The target was a biotin/lipoyl-binding protein from Rhodospirillales: MRHLFLIDEQEVEAGLLPADTGYRLLLGDADIPVALADGRLTVAGRSEPVAVALEGDVAHVHLDGRAWRVEFVDAVERYAHTGHAGADDVIIAPMPGSVVAVNVAAGDSVAAGQVLLVIESMKLETAIKAPRAGTIDMVHVAAAATFNKGAPLVALAPATEG

The starting design was an 81-residue minibinder: SRRRRLLEEVEEGIYEDYRGIPLADAVALNVLLMREVGREAESRGVPASRVRVRFPGGLIITWPQLERLFKRVLKRMKEEQ

A model of the two together, with the target as the first chain:
Amino acid sequence: MRHLFLIDEQEVEAGLLPADTGYRLLLGDADIPVALADGRLTVAGRSEPVAVALEGDVAHVHLDGRAWRVEFVDAVERYAHTGHAGADDVIIAPMPGSVVAVNVAAGDSVAAGQVLLVIESMKLETAIKAPRAGTIDMVHVAAAATFNKGAPLVALAPATEG
Amino acid sequence: SRRRRLLEEVEEGIYEDYRGIPLADAVALNVLLMREVGREAESRGVPASRVRVRFPGGLIITWPQLERLFKRVLKRMKEEQ
């Protein structure tokens, strides 16, 4: 699957695809052959050692002189239970309305309960408040914009577990 | 919700691309992809925290959210092997 990465304001297509032999790395306009064999990762003909050790729900990867820990996630329960709550939540519109004011921008630090934006729905102004302290990841709406039920309004960056 | 359904569609698409390859390969490829995108962002002077991913249906997620979807896919692959 190809993913469309937004690096600042620029779109960069990236992904990994299977090939007849090995894989292909797509990165922007580049289409790079990748092989995994005999404990080696070869990218564009440049080979380096790679090791993967699986231990329960954790994979330990040694690559590029570094170690990565990849913990597999059973997210069925989280997926089913999260509405607007959780570390990666996007605050969504509970009903149609319009934006009265936007009080934050991407990159802003906010406190729990801080007003992020004000909406009008059913002739009532409602403050949309941060469910937790964090950093604004994205503001999906602008003042005077209308939105439908389920539209994203504002996203918080993933919480750093303390 | 609509966002949840879009996330489920993305996760399913990733799973379909990776099913049938060895789990250890899928993990290594995931790390490789994240490394190369990170290098691209760095070369443009963009911190990883500003990298987003766009999908059909108007879904935009953060890079950590995409990594989480990959980790969910890896769990499914482990359970099927």

The site was a largely hydrophobic surface of target strands, including Phe5, Leu16, Leu41 and Val61, bordered by the acidic Glu48, Asp57 and Asp64. The binder laid its second helix across this surface, paired a short strand with target Leu4 and Leu6, and reached target Phe72 with its third helix. All structures and effects on binding are computed estimates, presumably reasonable but not measured.

Trial 1, L33F with L74F, was predicted to be favorable for binding. In the second helix, binder Leu33 had touched target Ala14, Gly15 and Leu16; the phenylalanine kept these and added His3, Phe5 and Leu25. In the third helix, binder Phe74 kept target Phe72 and added Val70. The rings probably covered the hydrophobic surface more fully, though neither was tested alone. Both swaps entered the running best.

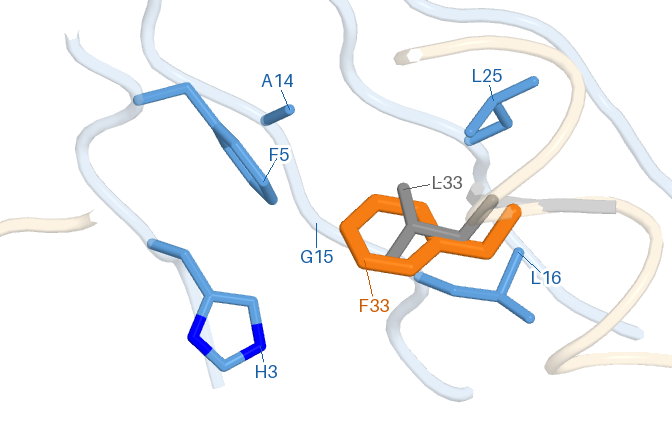
L33F is shown with the old side chain in gray, the new one in orange, and target residues, including His3, Phe5 and Leu25, in blue. The close-ups each come from a single predicted structure, whose polar contacts are dashed; the text goes by what most predictions agree on, which may be fewer bonds.

After L7R, A24D and L32M, the binder showed predicted parity in affinity with the running best. Binder position 7 had no lasting partner either way, Asp24 met target Val52 as alanine had, and Met32 added target Leu16 to Val34, Leu41 and Val43. The binder shifted, however, and its Phe33 lost that same Leu16, perhaps an even trade. The swaps were dropped.

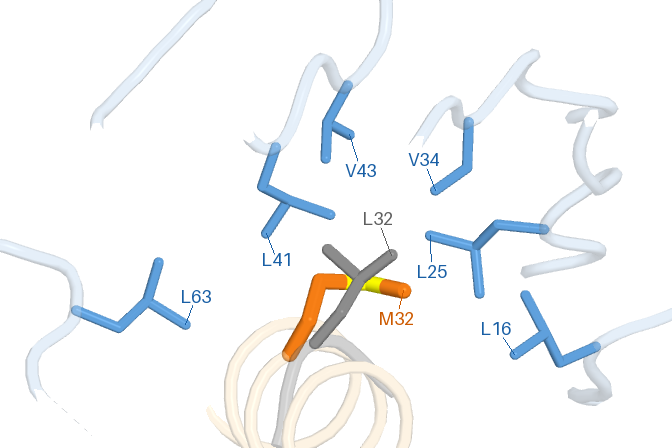
L32M is shown near target Leu16, Val34, Leu41 and Val43, with the old binder laid onto the new pose.

In the L29V, F33L variant, the modelled bond with the target was weaker than in the running best. Binder Val29 no longer reached target Leu36, and Leu33 retained only target Ala14 and Gly15. Shrinking two side chains on the same helical face probably left the interface underfilled, and neither swap was kept.

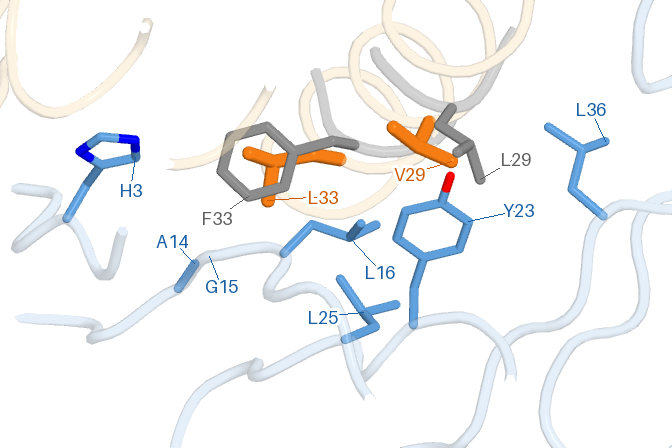
F33L and L29V are shown with target His3, Leu16, Tyr23, Leu25 and Leu36.

Trial 4, combining V31M, F55Y and K78E, was predicted to be strongly favorable for binding. On the binder's strand, Tyr55 stayed against target Met1 and His3 and gained a hydrogen bond to His3, which a phenylalanine side chain cannot supply. Binder Met31 touched target Val61 and Trp68, as valine had. Binder Glu78 gave up target Gly56 and Phe72 and replaced a salt bridge to Asp57 with a close approach of like charges. The hydrogen bond was a plausible source of the gain, but was not isolated. All three swaps joined the running best.

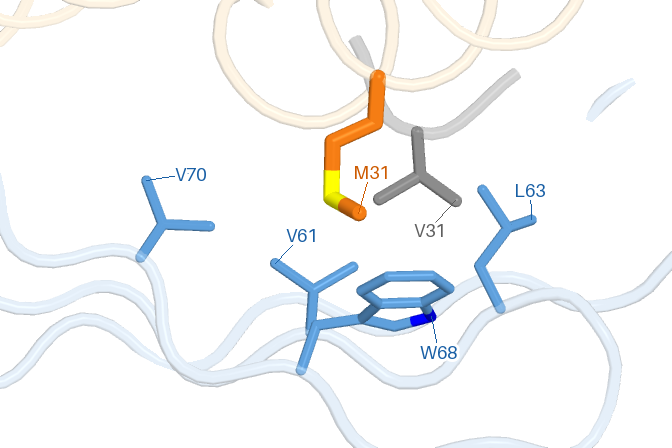
V31M is shown beside target Val61, Leu63, Trp68 and Val70.

After R52V and V53F, the binder showed a predicted loss in affinity relative to the running best. On its strand, Val52 preserved the backbone hydrogen bond to target Leu6, while Phe53 kept target Phe5 but lost His3. The binder moved, and its Phe33 and Trp63 both parted from target Phe5, suggesting that the new ring crowded them out. The swaps were discarded.

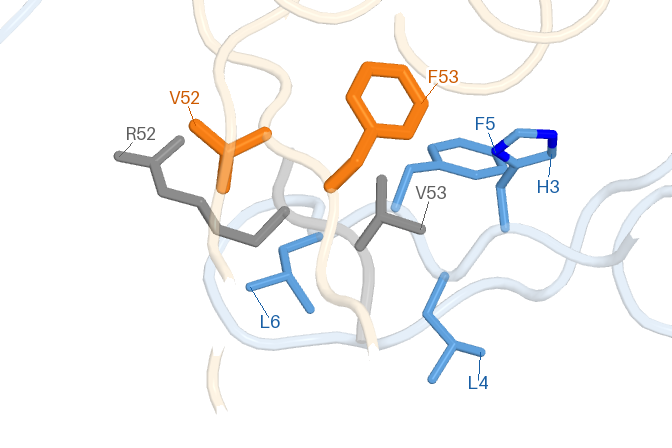
R52V and V53F are shown along target His3, Leu4, Phe5 and Leu6.

In the L32V, R35K variant, the computed bond was about as strong as in the running best. Binder Val32 kept target Leu41 but lost Val34 and Val43, and Lys35 bridged only to target Asp64, where arginine had also engaged Glu48. Contacts came and went elsewhere too, without clearly explaining this tolerance. The running best stood.

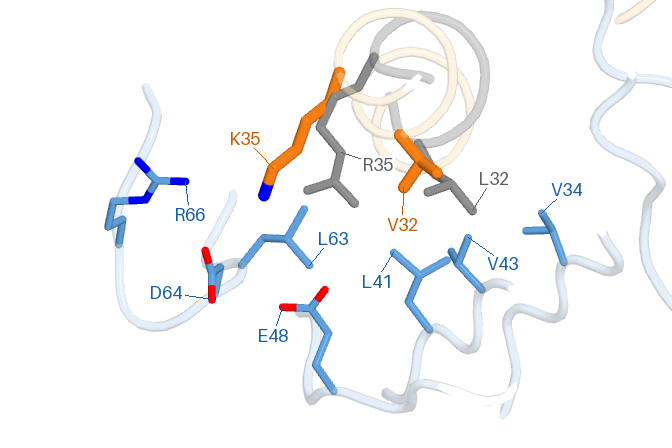
L32V and R35K are shown with target Val34, Leu41, Val43, Glu48 and Asp64.

Trial 7, comprising L29F, A41G and R68L, was predicted to be roughly neutral for binding. Binder Phe29 gained target Val34, Ala35 and Leu41. Against that, binder Gly41 only grazed target Ile7, and Leu68 exchanged a salt bridge to target Asp74 and contact with Val76 for contact with Val73. Gains and losses may have cancelled, and nothing was carried forward.

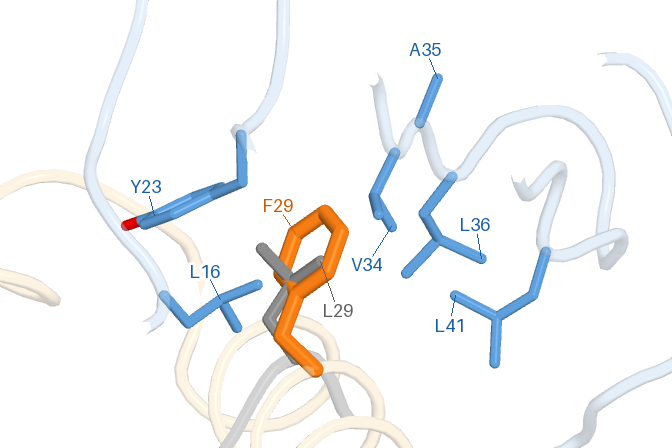
L29F is shown among target Leu16, Tyr23, Val34, Ala35, Leu36 and Leu41.

After E36H and L66Y, predicted affinity fell below that of the running best. Binder His36 rested on target Leu25 as glutamate had, and Tyr66 added target His3 to Phe5. Binder Val27 lost target Val52, but the contacts offered no clear cause for the decline. Both swaps were dropped.

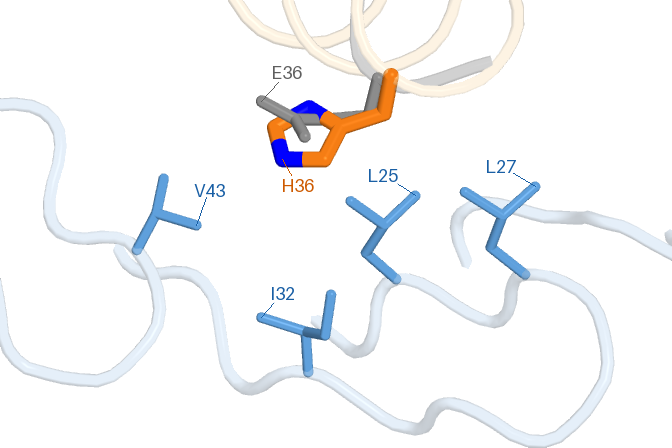
E36H is shown near target Leu25, Leu27, Ile32 and Val43.

In the L23F, R44K variant, the modelled bond was far weaker than in the running best. At one end of the second helix, binder Phe23 kept target Leu54 but lost Phe72, and nearby binder Val27 lost target Val52 and Ala59. At the other, binder Lys44 lacked arginine's hydrogen bond to target Gln10. An ill-fitting ring, the missing bond or both could have been responsible, and neither swap was kept.

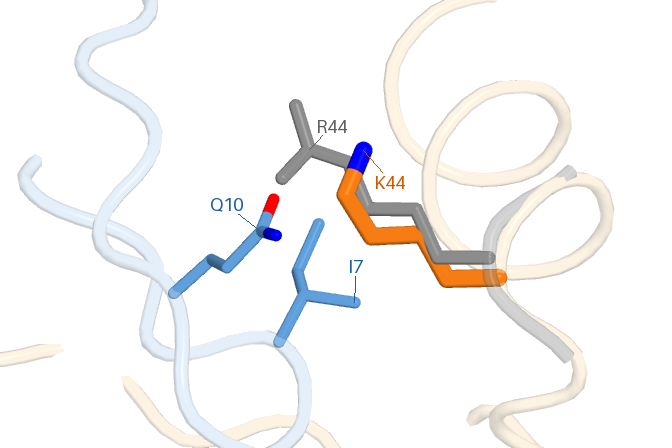
R44K is shown with target Ile7 and Gln10, with the old binder laid onto the new pose.

Trial 10, V10M with V37F, was predicted to be strongly unfavorable for binding. In the first helix, binder position 10 switched from target Met1 to His3. Binder Phe37 reached beyond target Phe5 to Ile7, Ala14 and Leu27, but binder Phe33 lost target His3 and Leu16, and binder Glu40 lost target Leu27. The ring seemed to gain contacts at its neighbors' expense. The running best was unchanged.

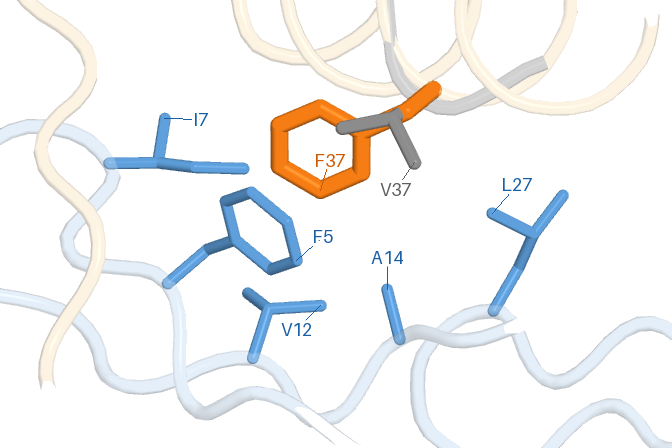
V37F is shown among target Phe5, Ile7, Val12, Ala14 and Leu27.

After F33Y, Y55T and R72Q, the binder showed a computed loss in affinity relative to the running best. Its Tyr33 lost target Leu25 but reached Met1 and hydrogen-bonded to His3 and the Ala14 backbone. The short binder Thr55 held none of tyrosine's contacts, and Gln72 touched target Val73 and Ala75 instead of bridging to Glu77. These losses may have outweighed the new bonds, and the swaps were set aside.

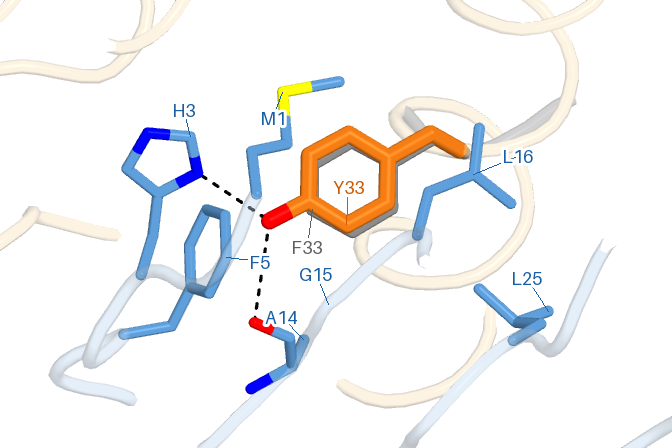
F33Y is shown with target Met1, His3, Phe5, Ala14 and Leu25.

In the Q65N, F74V variant, the predicted bond was weaker than in the running best. Binder Gln65 had merely brushed target Asp88, and asparagine found no regular partner. Binder Val74 still met target Phe72, but binder Leu23 no longer did, and binder Arg72 lost its bridge to target Glu77. Removing the ring may have loosened this region. Neither swap was retained.

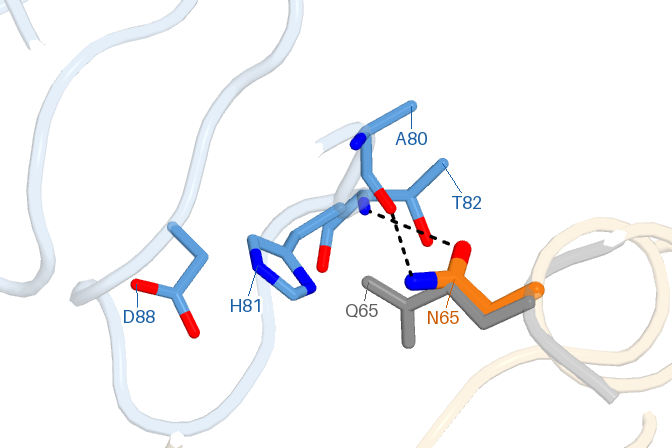
Q65N is shown near target Ala80, His81, Thr82 and Asp88.

Trial 13, A24V with R68N, was predicted to be about neutral for binding. Binder Val24 touched target Val52 and Leu54, just as alanine had. Binder Asn68 met target Tyr79 in place of Asp74 and Val76, suggesting that arginine's salt bridge there was dispensable. The running best stood.

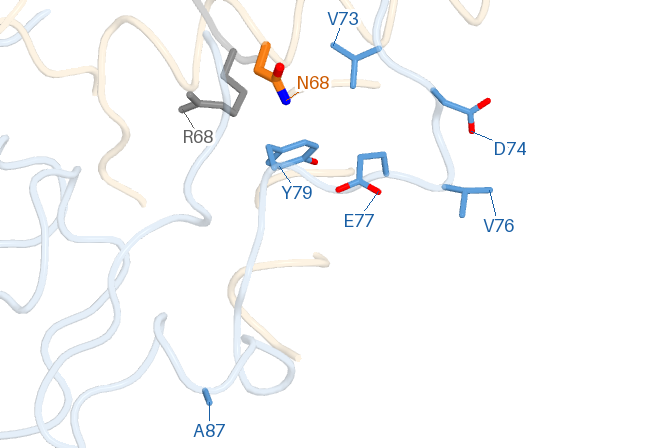
R68N is shown with target Val73, Asp74, Val76 and Tyr79.

After D25E and R35P, the binder showed a large predicted loss in affinity relative to the running best. Its Glu25 lost target Leu36, and its Pro35 lost the salt bridges to target Glu48 and Asp64. Proline lacks the backbone hydrogen that a helix needs and probably distorted this one: the binder shifted, and its Leu29 and Glu36 also shed contacts. The swaps were discarded.

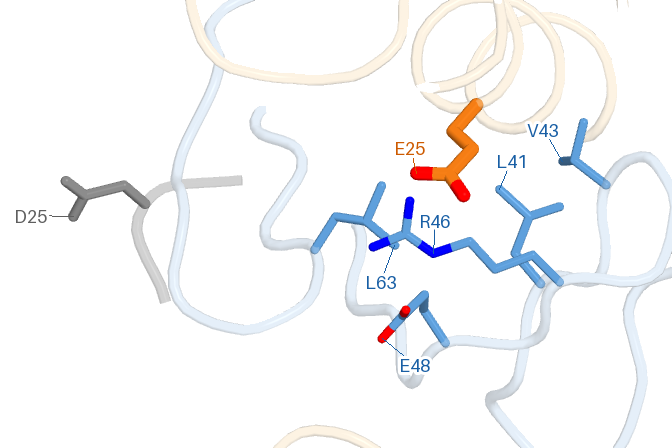
D25E is shown with target Leu41, Val43, Arg46 and Glu48, with the old binder laid onto the new pose.

In the L7R, M31V variant, the modelled bond was about as strong as in the running best. Binder Arg7 formed a salt bridge to target Asp88, and Val31 kept target Val61 and Trp68. Unless the bridge masked a loss, methionine had probably contributed little to the gain in trial 4. Neither swap was adopted.

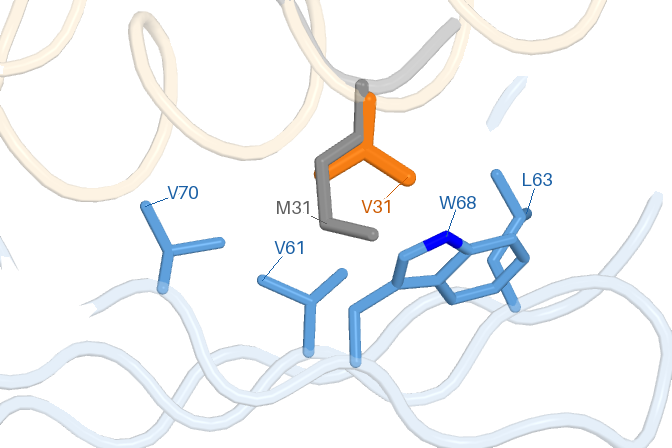
M31V is shown beside target Val61, Leu63, Trp68 and Val70.

Trial 16, combining D25E, V37F and K75Q, was predicted to be strongly unfavorable for binding. Binder Glu25 kept target Leu36 this time, while Gln75 lost the salt bridge to target Asp57. Binder Phe37 again reached target Ile7, which binder Ala41 and Val51 then lost. Crowding at position 37 fitted both trials of that swap, although D25E had also featured in a large predicted loss. Nothing was kept.

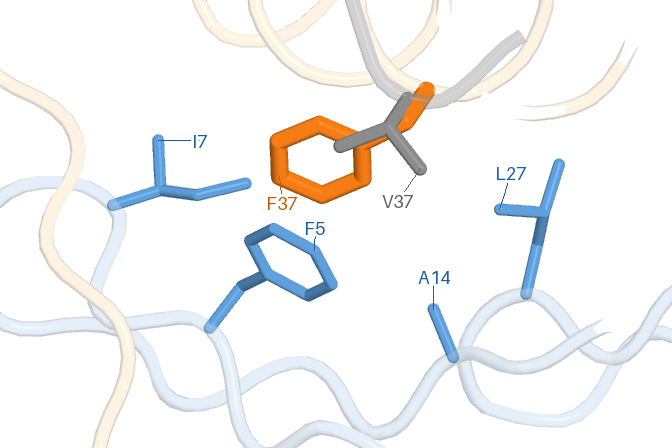
V37F is shown with target Phe5, Ile7, Ala14 and Leu27.

After M31R, F33Y and L66G, predicted affinity fell far below that of the running best. The binder moved, and none of the three positions stayed in contact with the target. Binder Tyr33 had fitted the site in trial 11, so likelier causes were a charge facing target Val61 and Trp68, or a helix-loosening glycine where leucine had covered target Phe5. The swaps were dropped.

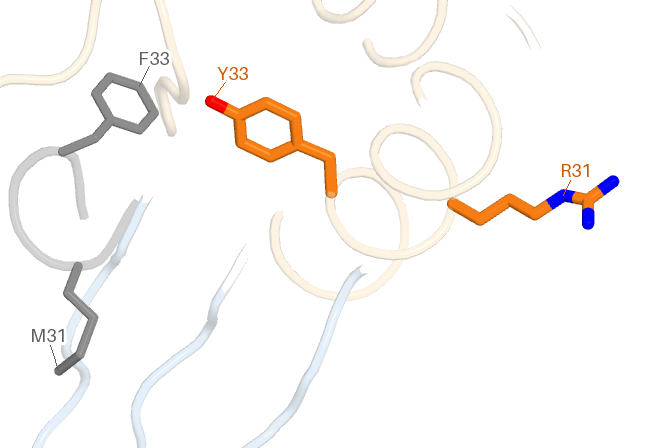
F33Y and M31R are shown with the old binder laid onto the new pose and no target residue near enough to draw.

The best design overall came from trial 4, carried V31M, L33F, F55Y, L74F and K78E, and was predicted to bind far better than the start, with a confidently modelled interface: SRRRRLLEEVEEGIYEDYRGIPLADAVALNMLFMREVGREAESRGVPASRVRVRYPGGLIITWPQLERLFKRVFKRMEEEQ

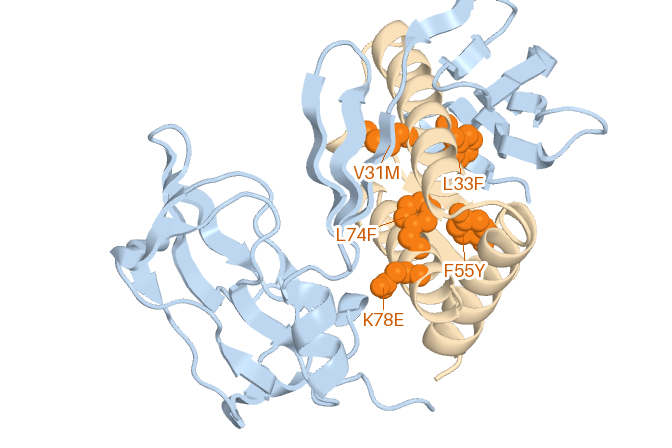
The whole complex is shown with the target in pale blue, the binder in pale orange, and side chains that differ from the start as orange spheres.

The predictions favored a binder whose second helix filled the target's hydrophobic surface without crowding it, though every preference was inferred from grouped swaps. On the binder, that meant phenylalanine at 33, leucine at 23, leucine or phenylalanine at 29, and a compact valine at 37; positions 24, 31 and 32 allowed some variety. The favored strand paired with the target backbone and carried Val53 and Tyr55, the latter hydrogen-bonded to target His3. The favored third helix set Leu66 against target Phe5 and Phe74 against target Phe72.

At the edges, the predictions favored keeping a positive charge at binder position 35 for target Asp64, Arg44 for target Gln10, and Lys75 for target Asp57. They argued against rings at binder positions 23, 37 and 53, smaller residues at 33, 55 and 74, a charge at 31, proline at 35 and glycine at 66.